# Mutating a minibinder against a DUF1572 family protein

The target is a DUF1572 family protein from Acidobacteriota.

Target sequence: MATVEQAFLVFSTSKLRMLMGQIETCVGKLEESQIWGRTGDNANSAGNLCLHLEGNVRQFIIHSIGGQPDVRVRDAEFGARGGLTKQELLAKLSACVEEACTALEKLAPERLLETVAPMGRAMLTLDAIYQVVQHFALHTGQVIFLTKAFTGEDLNLPRFSTK

Starting binder sequence: SEEEFMKKLKELLEKAKKGELNPIEKFLLMDLMAEFMMNNPDKHSEEFKKVLPKVEEIMQKFDEEFDGGN

Modelled complex:
């Protein structure tokens, strides 16, 4: 019989994997130059978003819950302008998601009410997992939006017609 | 319907700006913003163009609150 705690962990890993699949589909449709394409100096590229998602998942789940070292350099995620192919970005993020899902699948469900401190900020393990999934979903939405903008419409023009 | 979706989204965005979201409404707003970014049926409409900057602003705020490096 599945408990609510077990169901939450299963839904969390299922959601992360589904979202990762959506990112793979979208990024796979982008040309390499489009991976790092930005709409302005304050905008993030699909490449930035992939690095940002990896850093977040690694710090909040793999480190704070799974016990691995915290190796995140957040500013580098948004500062990147190239240096990785789309295959390298996808492989890095996919491996990170699978490592995180494995850690959650091994997590004793009663540990969901334990406190973790990603970035030095105390929160319940349950809250950390939930917020990571939400955060992943938000940025996946951004990746989908950017992909549609680059592949289905003119990449360098704002949308200005519904006709 | 897109009209019902946009109405609910705008309602929650206004609550977010006023600091009036309860935790359930915050979770719902995050889901609606993700769907807004994923959805493409009428992204050229004047309503969509007006709402997009508000969504981007709130998404950035939530990202900094959850994952900020401050």

All structures here are computed, and the changes in binding are estimates drawn from them that no experiment has tested.

## Helix 2 and the loop that follows it

Step 1 introduces M38K and K43E into the starting binder, and predicted binding is about the same. In helix 2, Lys38 keeps methionine's contact with target Ile144, but exchanges those with Gly141 and Lys148 for a hydrogen bond to the target's Pro158 backbone. In the loop, Glu43 forms a salt bridge with target Lys148, which Lys43 only grazed. Gains and losses may cancel, and the start remains the running best.

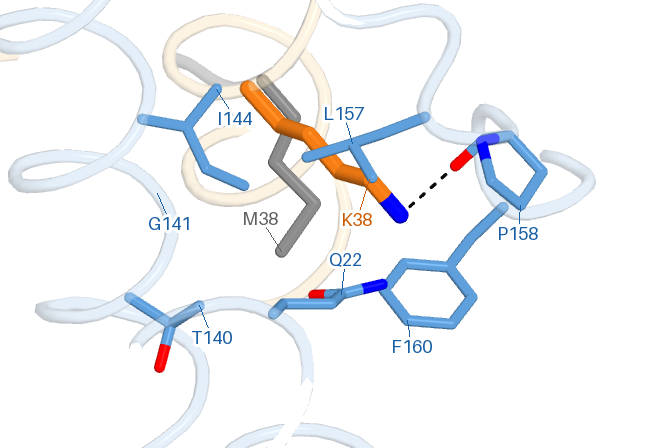
M38K beside target Gly141, Ile144 and Pro158, with the old side chain gray, the new one orange and target residues blue. These views use one predicted model apiece and draw its polar contacts as dashes; only those that persist from model to model count as bonds in the text.

Step 2 pairs M30K with K43I, and predicted affinity is higher. Lys30 lies against target Gln134, as methionine did, and also reaches Leu138. Ile43 settles against target Phe145, Lys148 and Ala149, while binder Asn40 gains a backbone hydrogen bond to that lysine. A nonpolar side chain plausibly suits this patch of ring and hydrocarbon surface, though neither mutation is tested alone. Both are carried forward.

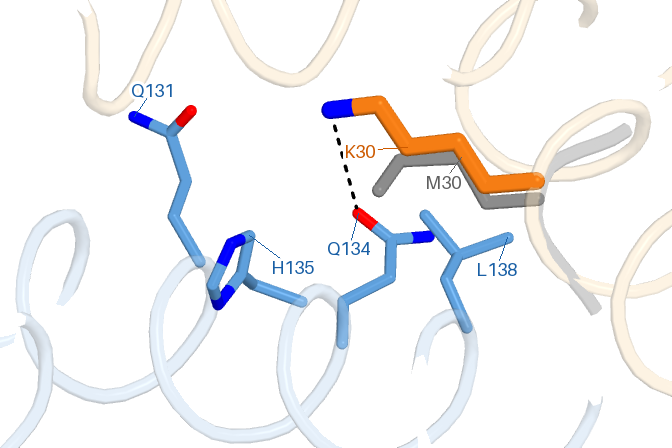
M30K with target Gln131, Gln134, His135 and Leu138.

With F27V and E65Q, step 3 is expected to give a much weaker binder. In the running best, Phe27 in helix 2 contacts target Tyr130 and Gln134, and Glu65 in helix 3 has a backbone hydrogen bond to target Arg121. The variant cannot be placed reliably on the target, so there are no new contacts to show which mutation matters. Neither is kept.

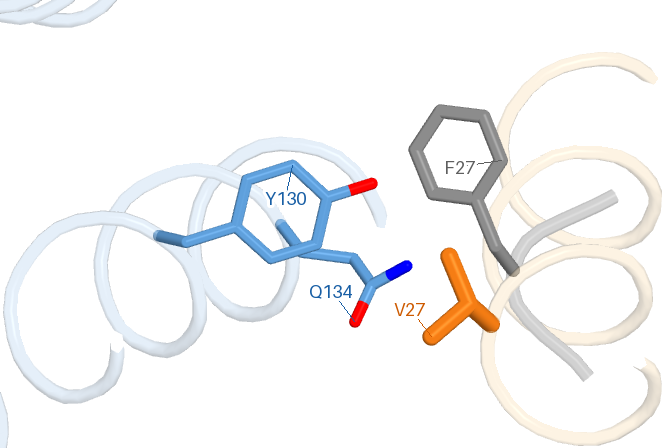
F27V next to target Tyr130 and Gln134.

## Around the target's aromatic residues

Step 4 makes the single mutation L52H, and predicted affinity is far lower. Leu52 in helix 3 rests on target Phe145, whereas the histidine variant has no dependable bound arrangement. A polar ring is probably a poor substitute for leucine in this hydrophobic contact. Leu52 stays.

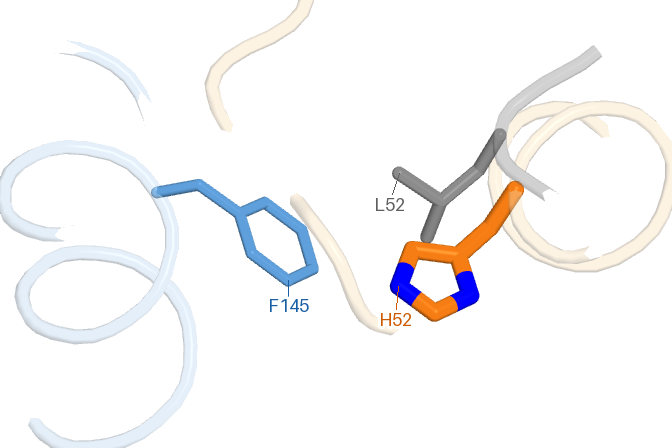
L52H overlaid on the earlier design's pose, beside target Phe145.

In step 5, M38Y and F66L together make the modelled interaction weaker. Tyr38 retains methionine's contacts and adds target Phe160 and a hydrogen bond to Gln22. In helix 3, Phe66 had nestled among target Phe60, Gln131, Val132 and His135, with a backbone hydrogen bond to Arg121. Leu66 holds only Gln131 and His135. The loss in this pocket may outweigh anything tyrosine adds, and the pair is dropped.

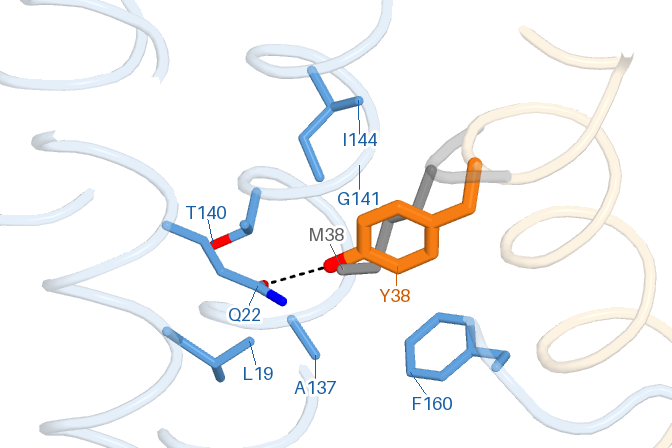
M38Y among target Gln22, Gly141, Ile144 and Phe160.

Step 6 tests F66Q alone, and predicted binding is weaker. Glutamine merely skims target Phe60, Met119, Arg121 and Gln131, losing the ring's close fit and the backbone hydrogen bond. This isolates a contribution from binder Phe66, which is retained, and suggests that its pocket prefers a large nonpolar group.

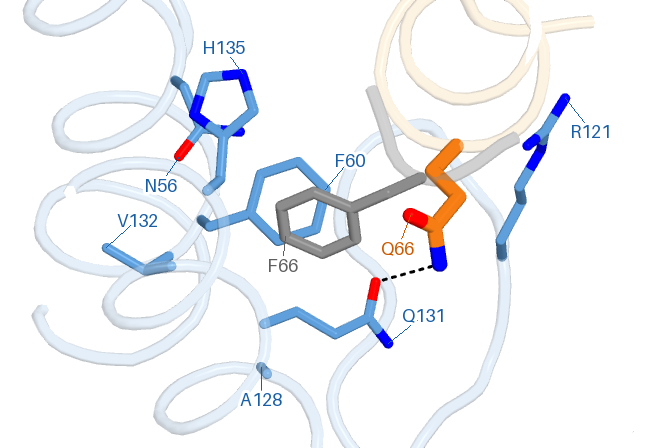
F66Q with target Phe60, Arg121, Gln131, Val132 and His135.

Step 7 is F27N, and the modelled interaction gets stronger. Where phenylalanine leaned on target Tyr130 and had a backbone hydrogen bond to Gln134, asparagine hydrogen-bonds to both. Its amide can donate and accept such bonds, which likely suits these two partners better than nonpolar contact does. Asn27 joins the running best.

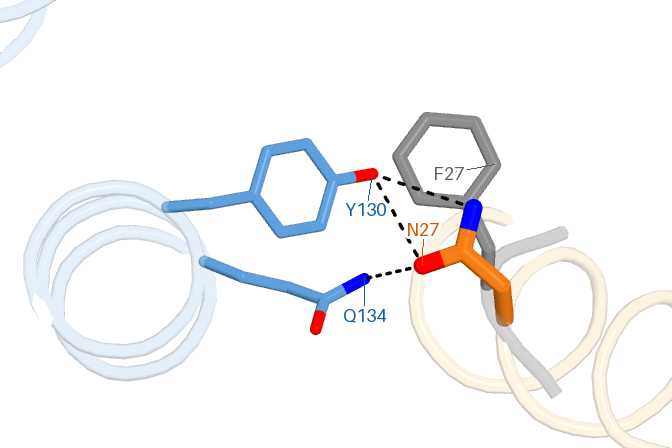
F27N beside target Tyr130 and Gln134.

## The charged patch and the central helix contacts

Step 8 combines E64D and D67L at the end of helix 3, and predicted binding is much weaker. Glu64 only brushed target Arg121, but Asp67 formed salt bridges with target Arg72 and Arg74, hydrogen-bonded to Asn56 and lay against His52. No trustworthy pose emerges for the variant. Losing the Asp67 carboxylate is the likelier cause, even though it sat near the like charge of target Glu77. Both mutations are discarded.

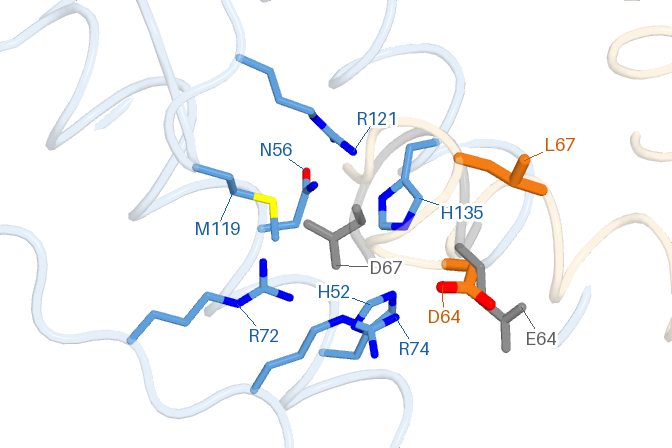
D67L and E64D laid onto the earlier design's pose, near target His52, Asn56, Arg72, Arg74 and Arg121.

Step 9 brings K30L and F48I, and predicted affinity is lower. Leu30 still meets target Gln134 and Leu138, while Ile48 in helix 3 keeps target Phe145 and adds Lys148. The binder shifts, however. Its Phe36, Met37 and Lys49 gain contacts, but Ile43 leaves target Lys148 and Asp63 loses its salt bridge to target Arg74. That rearrangement may cost more than it returns, and the running best stands.

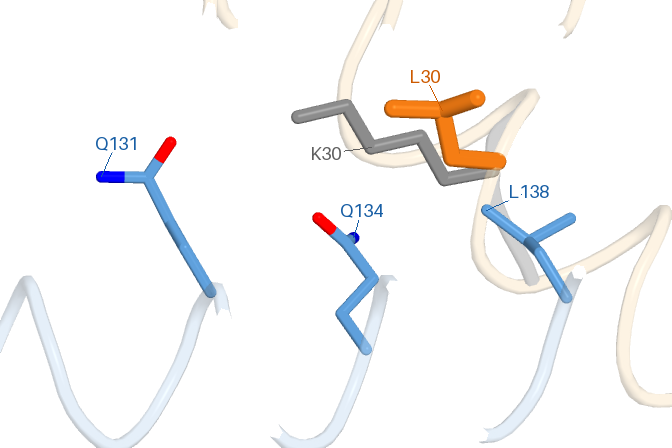
K30L with target Gln131, Gln134 and Leu138.

The step 10 variant, carrying M37L and M59V, is expected to be a stronger binder. Met37 in helix 2 touched target Gly141, Gln142 and Phe145, and leucine keeps only Gly141. Met59 in helix 3 pressed on target Leu138 and Gln142, which valine hardly reaches. Meanwhile, binder Glu56 gains a hydrogen bond to target Gln142. The shorter side chains may leave room for that bond, since their own contacts do not explain the gain. Both are adopted.

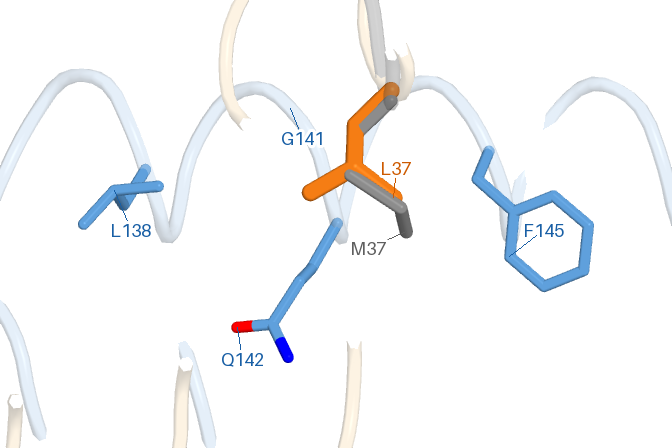
M37L facing target Leu138, Gly141, Gln142 and Phe145.

Step 11 repeats L52H on the new running best, and predicted affinity is again far lower. With leucine's contact to target Phe145 removed, the model once more finds no convincing placement. The same result in two backgrounds supports a need for nonpolar character here, and Leu52 is kept.

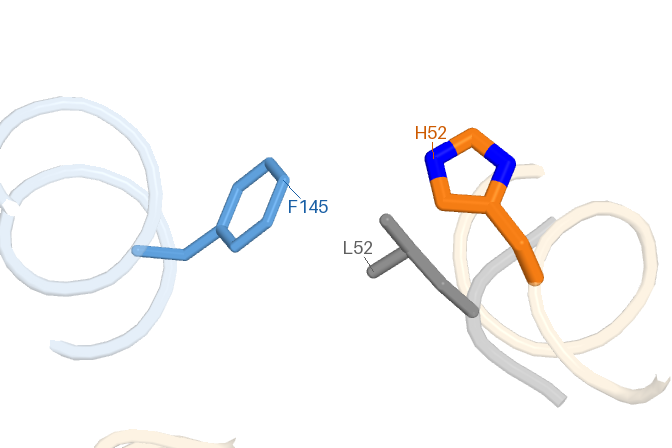
L52H superimposed on the earlier design's pose, with target Phe145.

Step 12 tries N40Q and E64D, leaving predicted affinity essentially unchanged. Gln40 preserves the loop's backbone hydrogen bond to target Lys148, and Asp64 just grazes target Arg74 where glutamate had no lasting contact. Binder Leu37 also picks up target Gln142. Both swaps alter length while conserving chemistry, which these positions seem to tolerate. Neither is carried forward.

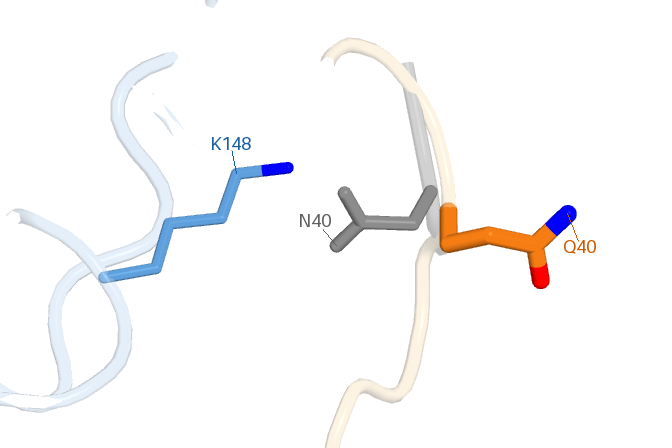
N40Q next to target Lys148.

After F48W and E56M in step 13, the modelled interaction gets much weaker. Trp48 fails to hold the contact that phenylalanine made with target Phe145. Met56 lies against target Gln142 and Phe145 but gives up glutamate's hydrogen bond to Gln142. In the binder's loop, Asn40 loses its hydrogen bond and Ile43 leaves target Ala149, although Asp63 and Asp67 gain contacts farther along. An oversized ring, the missing polar bond or both could be responsible. The pair is rejected.

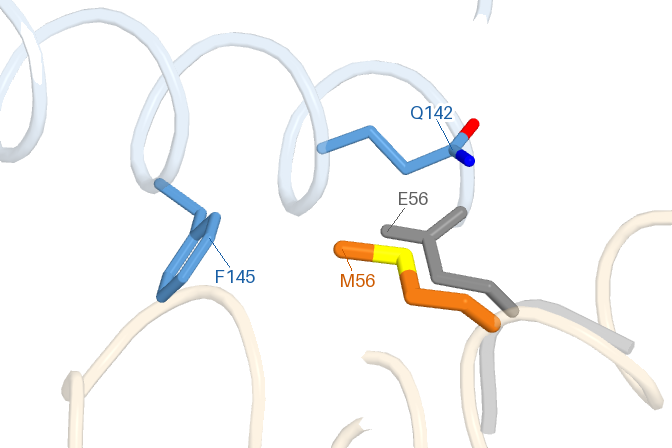
E56M beside target Gln142 and Phe145.

Step 14 places glutamine at two sites, V59Q and F66Q, and predicted binding is far weaker. Gln59 sits more firmly on target Leu138 than valine did. Gln66 keeps the backbone hydrogen bond to target Arg121 but loses all of the ring's packing. This agrees with step 6, and a polar group beside target Leu138 may add to the cost. The running best is unchanged.

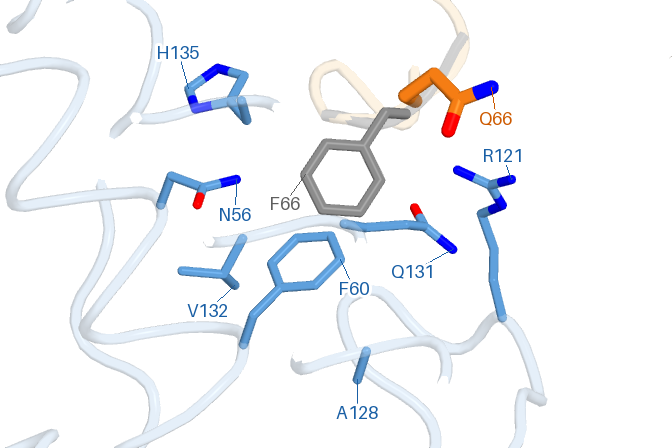
F66Q among target Phe60, Arg121, Gln131, Val132 and His135.

## The end of helix 2 and its neighbours

Step 15 makes M38I and I43R, and the result is expected to be a far weaker binder. Met38 by now spans target Ala137, Thr140, Gly141 and Ile144, whereas the shorter, branched isoleucine reaches only Gly141. Arg43 trades isoleucine's fit against target Phe145, Lys148 and Ala149 for glancing contacts, and binder Asn40 loses its backbone hydrogen bond. Thinner packing at both sites probably contributes, as may a positive charge near target Lys148. Met38 and Ile43 remain.

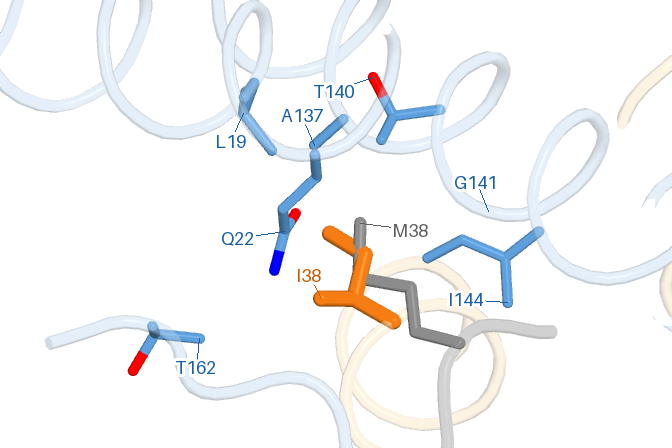
M38I with target Ala137, Thr140, Gly141 and Ile144.

For M33F and L37T in step 16, predicted affinity is much lower. In helix 2, Met33 had rested on target Leu138 and Leu37 on target Gly141. The variant's position is too uncertain to read contacts from. A rigid ring could crowd the interface, and threonine is more polar and less suited to a helix than leucine, but these are only possibilities. Neither mutation is kept.

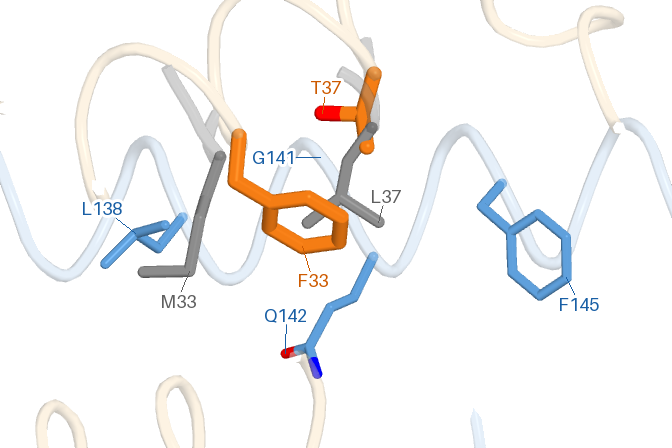
L37T and M33F overlaid on the earlier design's pose, with target Leu138, Gly141, Gln142 and Phe145.

Step 17 joins E2M with N40G, and predicted binding is stronger. Position 2 in helix 1 has no persistent contact with the target before or after, and Gly40 gives up asparagine's backbone hydrogen bond to target Lys148. Elsewhere, binder Leu37 gains target Gln142, and Asn27 recovers a hydrogen bond to target Tyr130 that had lapsed. The mutated residues' contacts do not explain the result, though glycine might let the loop turn with less strain. Both enter the running best.

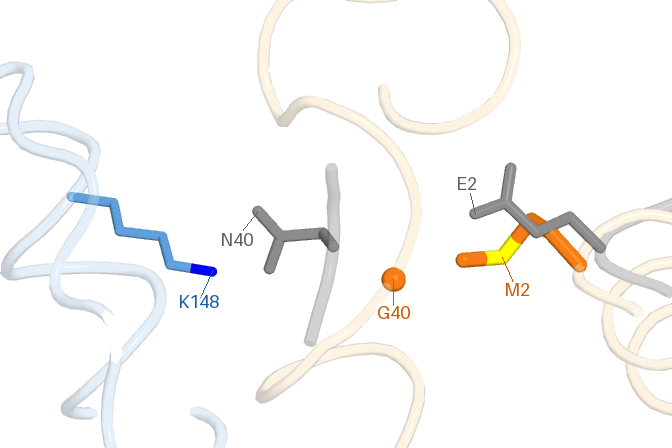
N40G and E2M, shown with target Lys148.

Step 18 introduces L37V and F66Y, and the modelled interaction gets far weaker. Val37 keeps target Gly141 but loses Gln142. Tyr66 stays in the pocket and hydrogen-bonds to target Asn56, yet no longer meets Val132. Binder Met38 also loses target Thr140, and Glu56 its bond to target Gln142. The added hydroxyl may displace the ring, or valine may unsettle the central contacts. Both mutations are set aside.

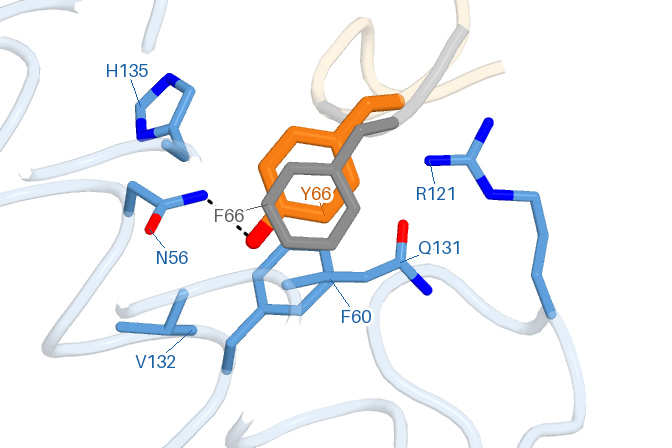
F66Y among target Asn56, Phe60, Gln131, Val132 and His135.

Step 19 restores two methionines through L37M and V59M, and predicted affinity is lower. Met37 adds target Phe145 to leucine's contacts and Met59 adds target Gln142 to valine's, but binder Glu56 loses its hydrogen bond to Gln142. This mirrors step 10 and supports the inference that the longer pair interferes with that bond. Leu37 and Val59 stay.

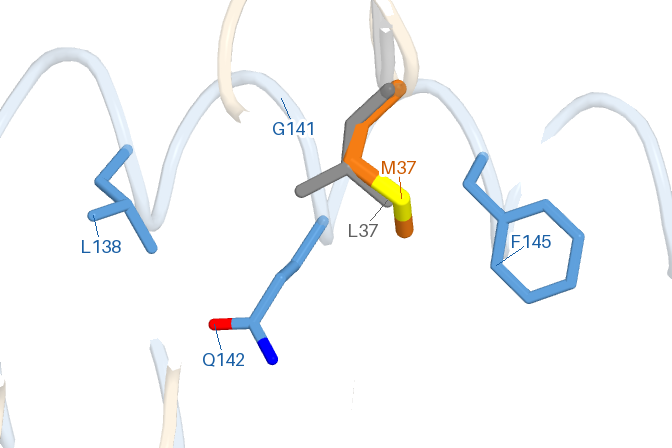
L37M facing target Leu138, Gly141, Gln142 and Phe145.

## The whole interface

The best design overall comes from step 17 and carries E2M, F27N, M30K, M37L, N40G, K43I and M59V. Its predicted binding is much stronger than that of the start, and its interface is modelled with confidence.

Final binder sequence: SMEEFMKKLKELLEKAKKGELNPIEKNLLKDLMAEFLMNGPDIHSEEFKKVLPKVEEIVQKFDEEFDGGN

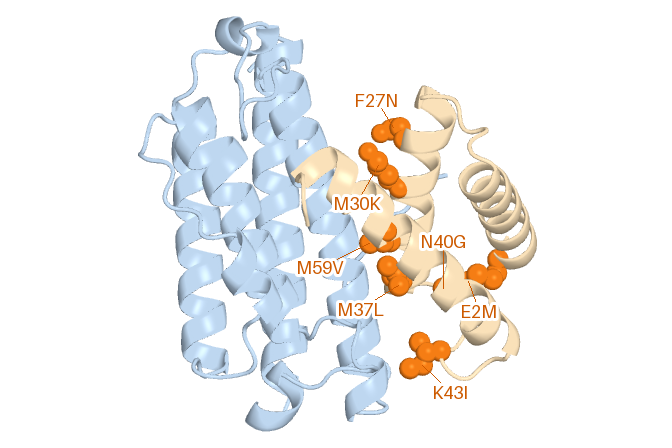
The final complex, with the target pale blue, the binder pale orange and side chains that differ from the start as orange spheres.

Along helix 2, the predictions favor a small amide at binder position 27 to hydrogen-bond with target Tyr130 and Gln134. Binder Lys30 and Asp31 also engage that glutamine. Nonpolar residues follow: Ala34 on target Leu138, Leu37 on target Gly141 and Gln142, and a long Met38 reaching from target Ala137 to Ile144. Binder Ile43, Phe48 and Leu52 form a hydrophobic cluster around target Phe145.

Along helix 3, the favored design combines a compact Val59 with a Glu56 that bonds to target Gln142, and fills the pocket by target Phe60 and Val132 with Phe66. It also keeps two acids: Asp63 for target His52, His135, His139 and Arg74, and Asp67 for target Asn56, Arg72 and Arg74. Asp31, Ala34 and Asp63 are never mutated, so their roles rest on modelled contacts alone.

The clearest substitutions to avoid are histidine at binder position 52 and glutamine at 66. Paired mutations also argue, less directly, against leucine or tyrosine at 66, valine or threonine at 37, replacing Phe48 and removing the charge at 67. Extra contact does not guarantee higher predicted affinity: at positions 37 and 59, the predictions prefer the shorter pair, with which Glu56 can hydrogen-bond to the target.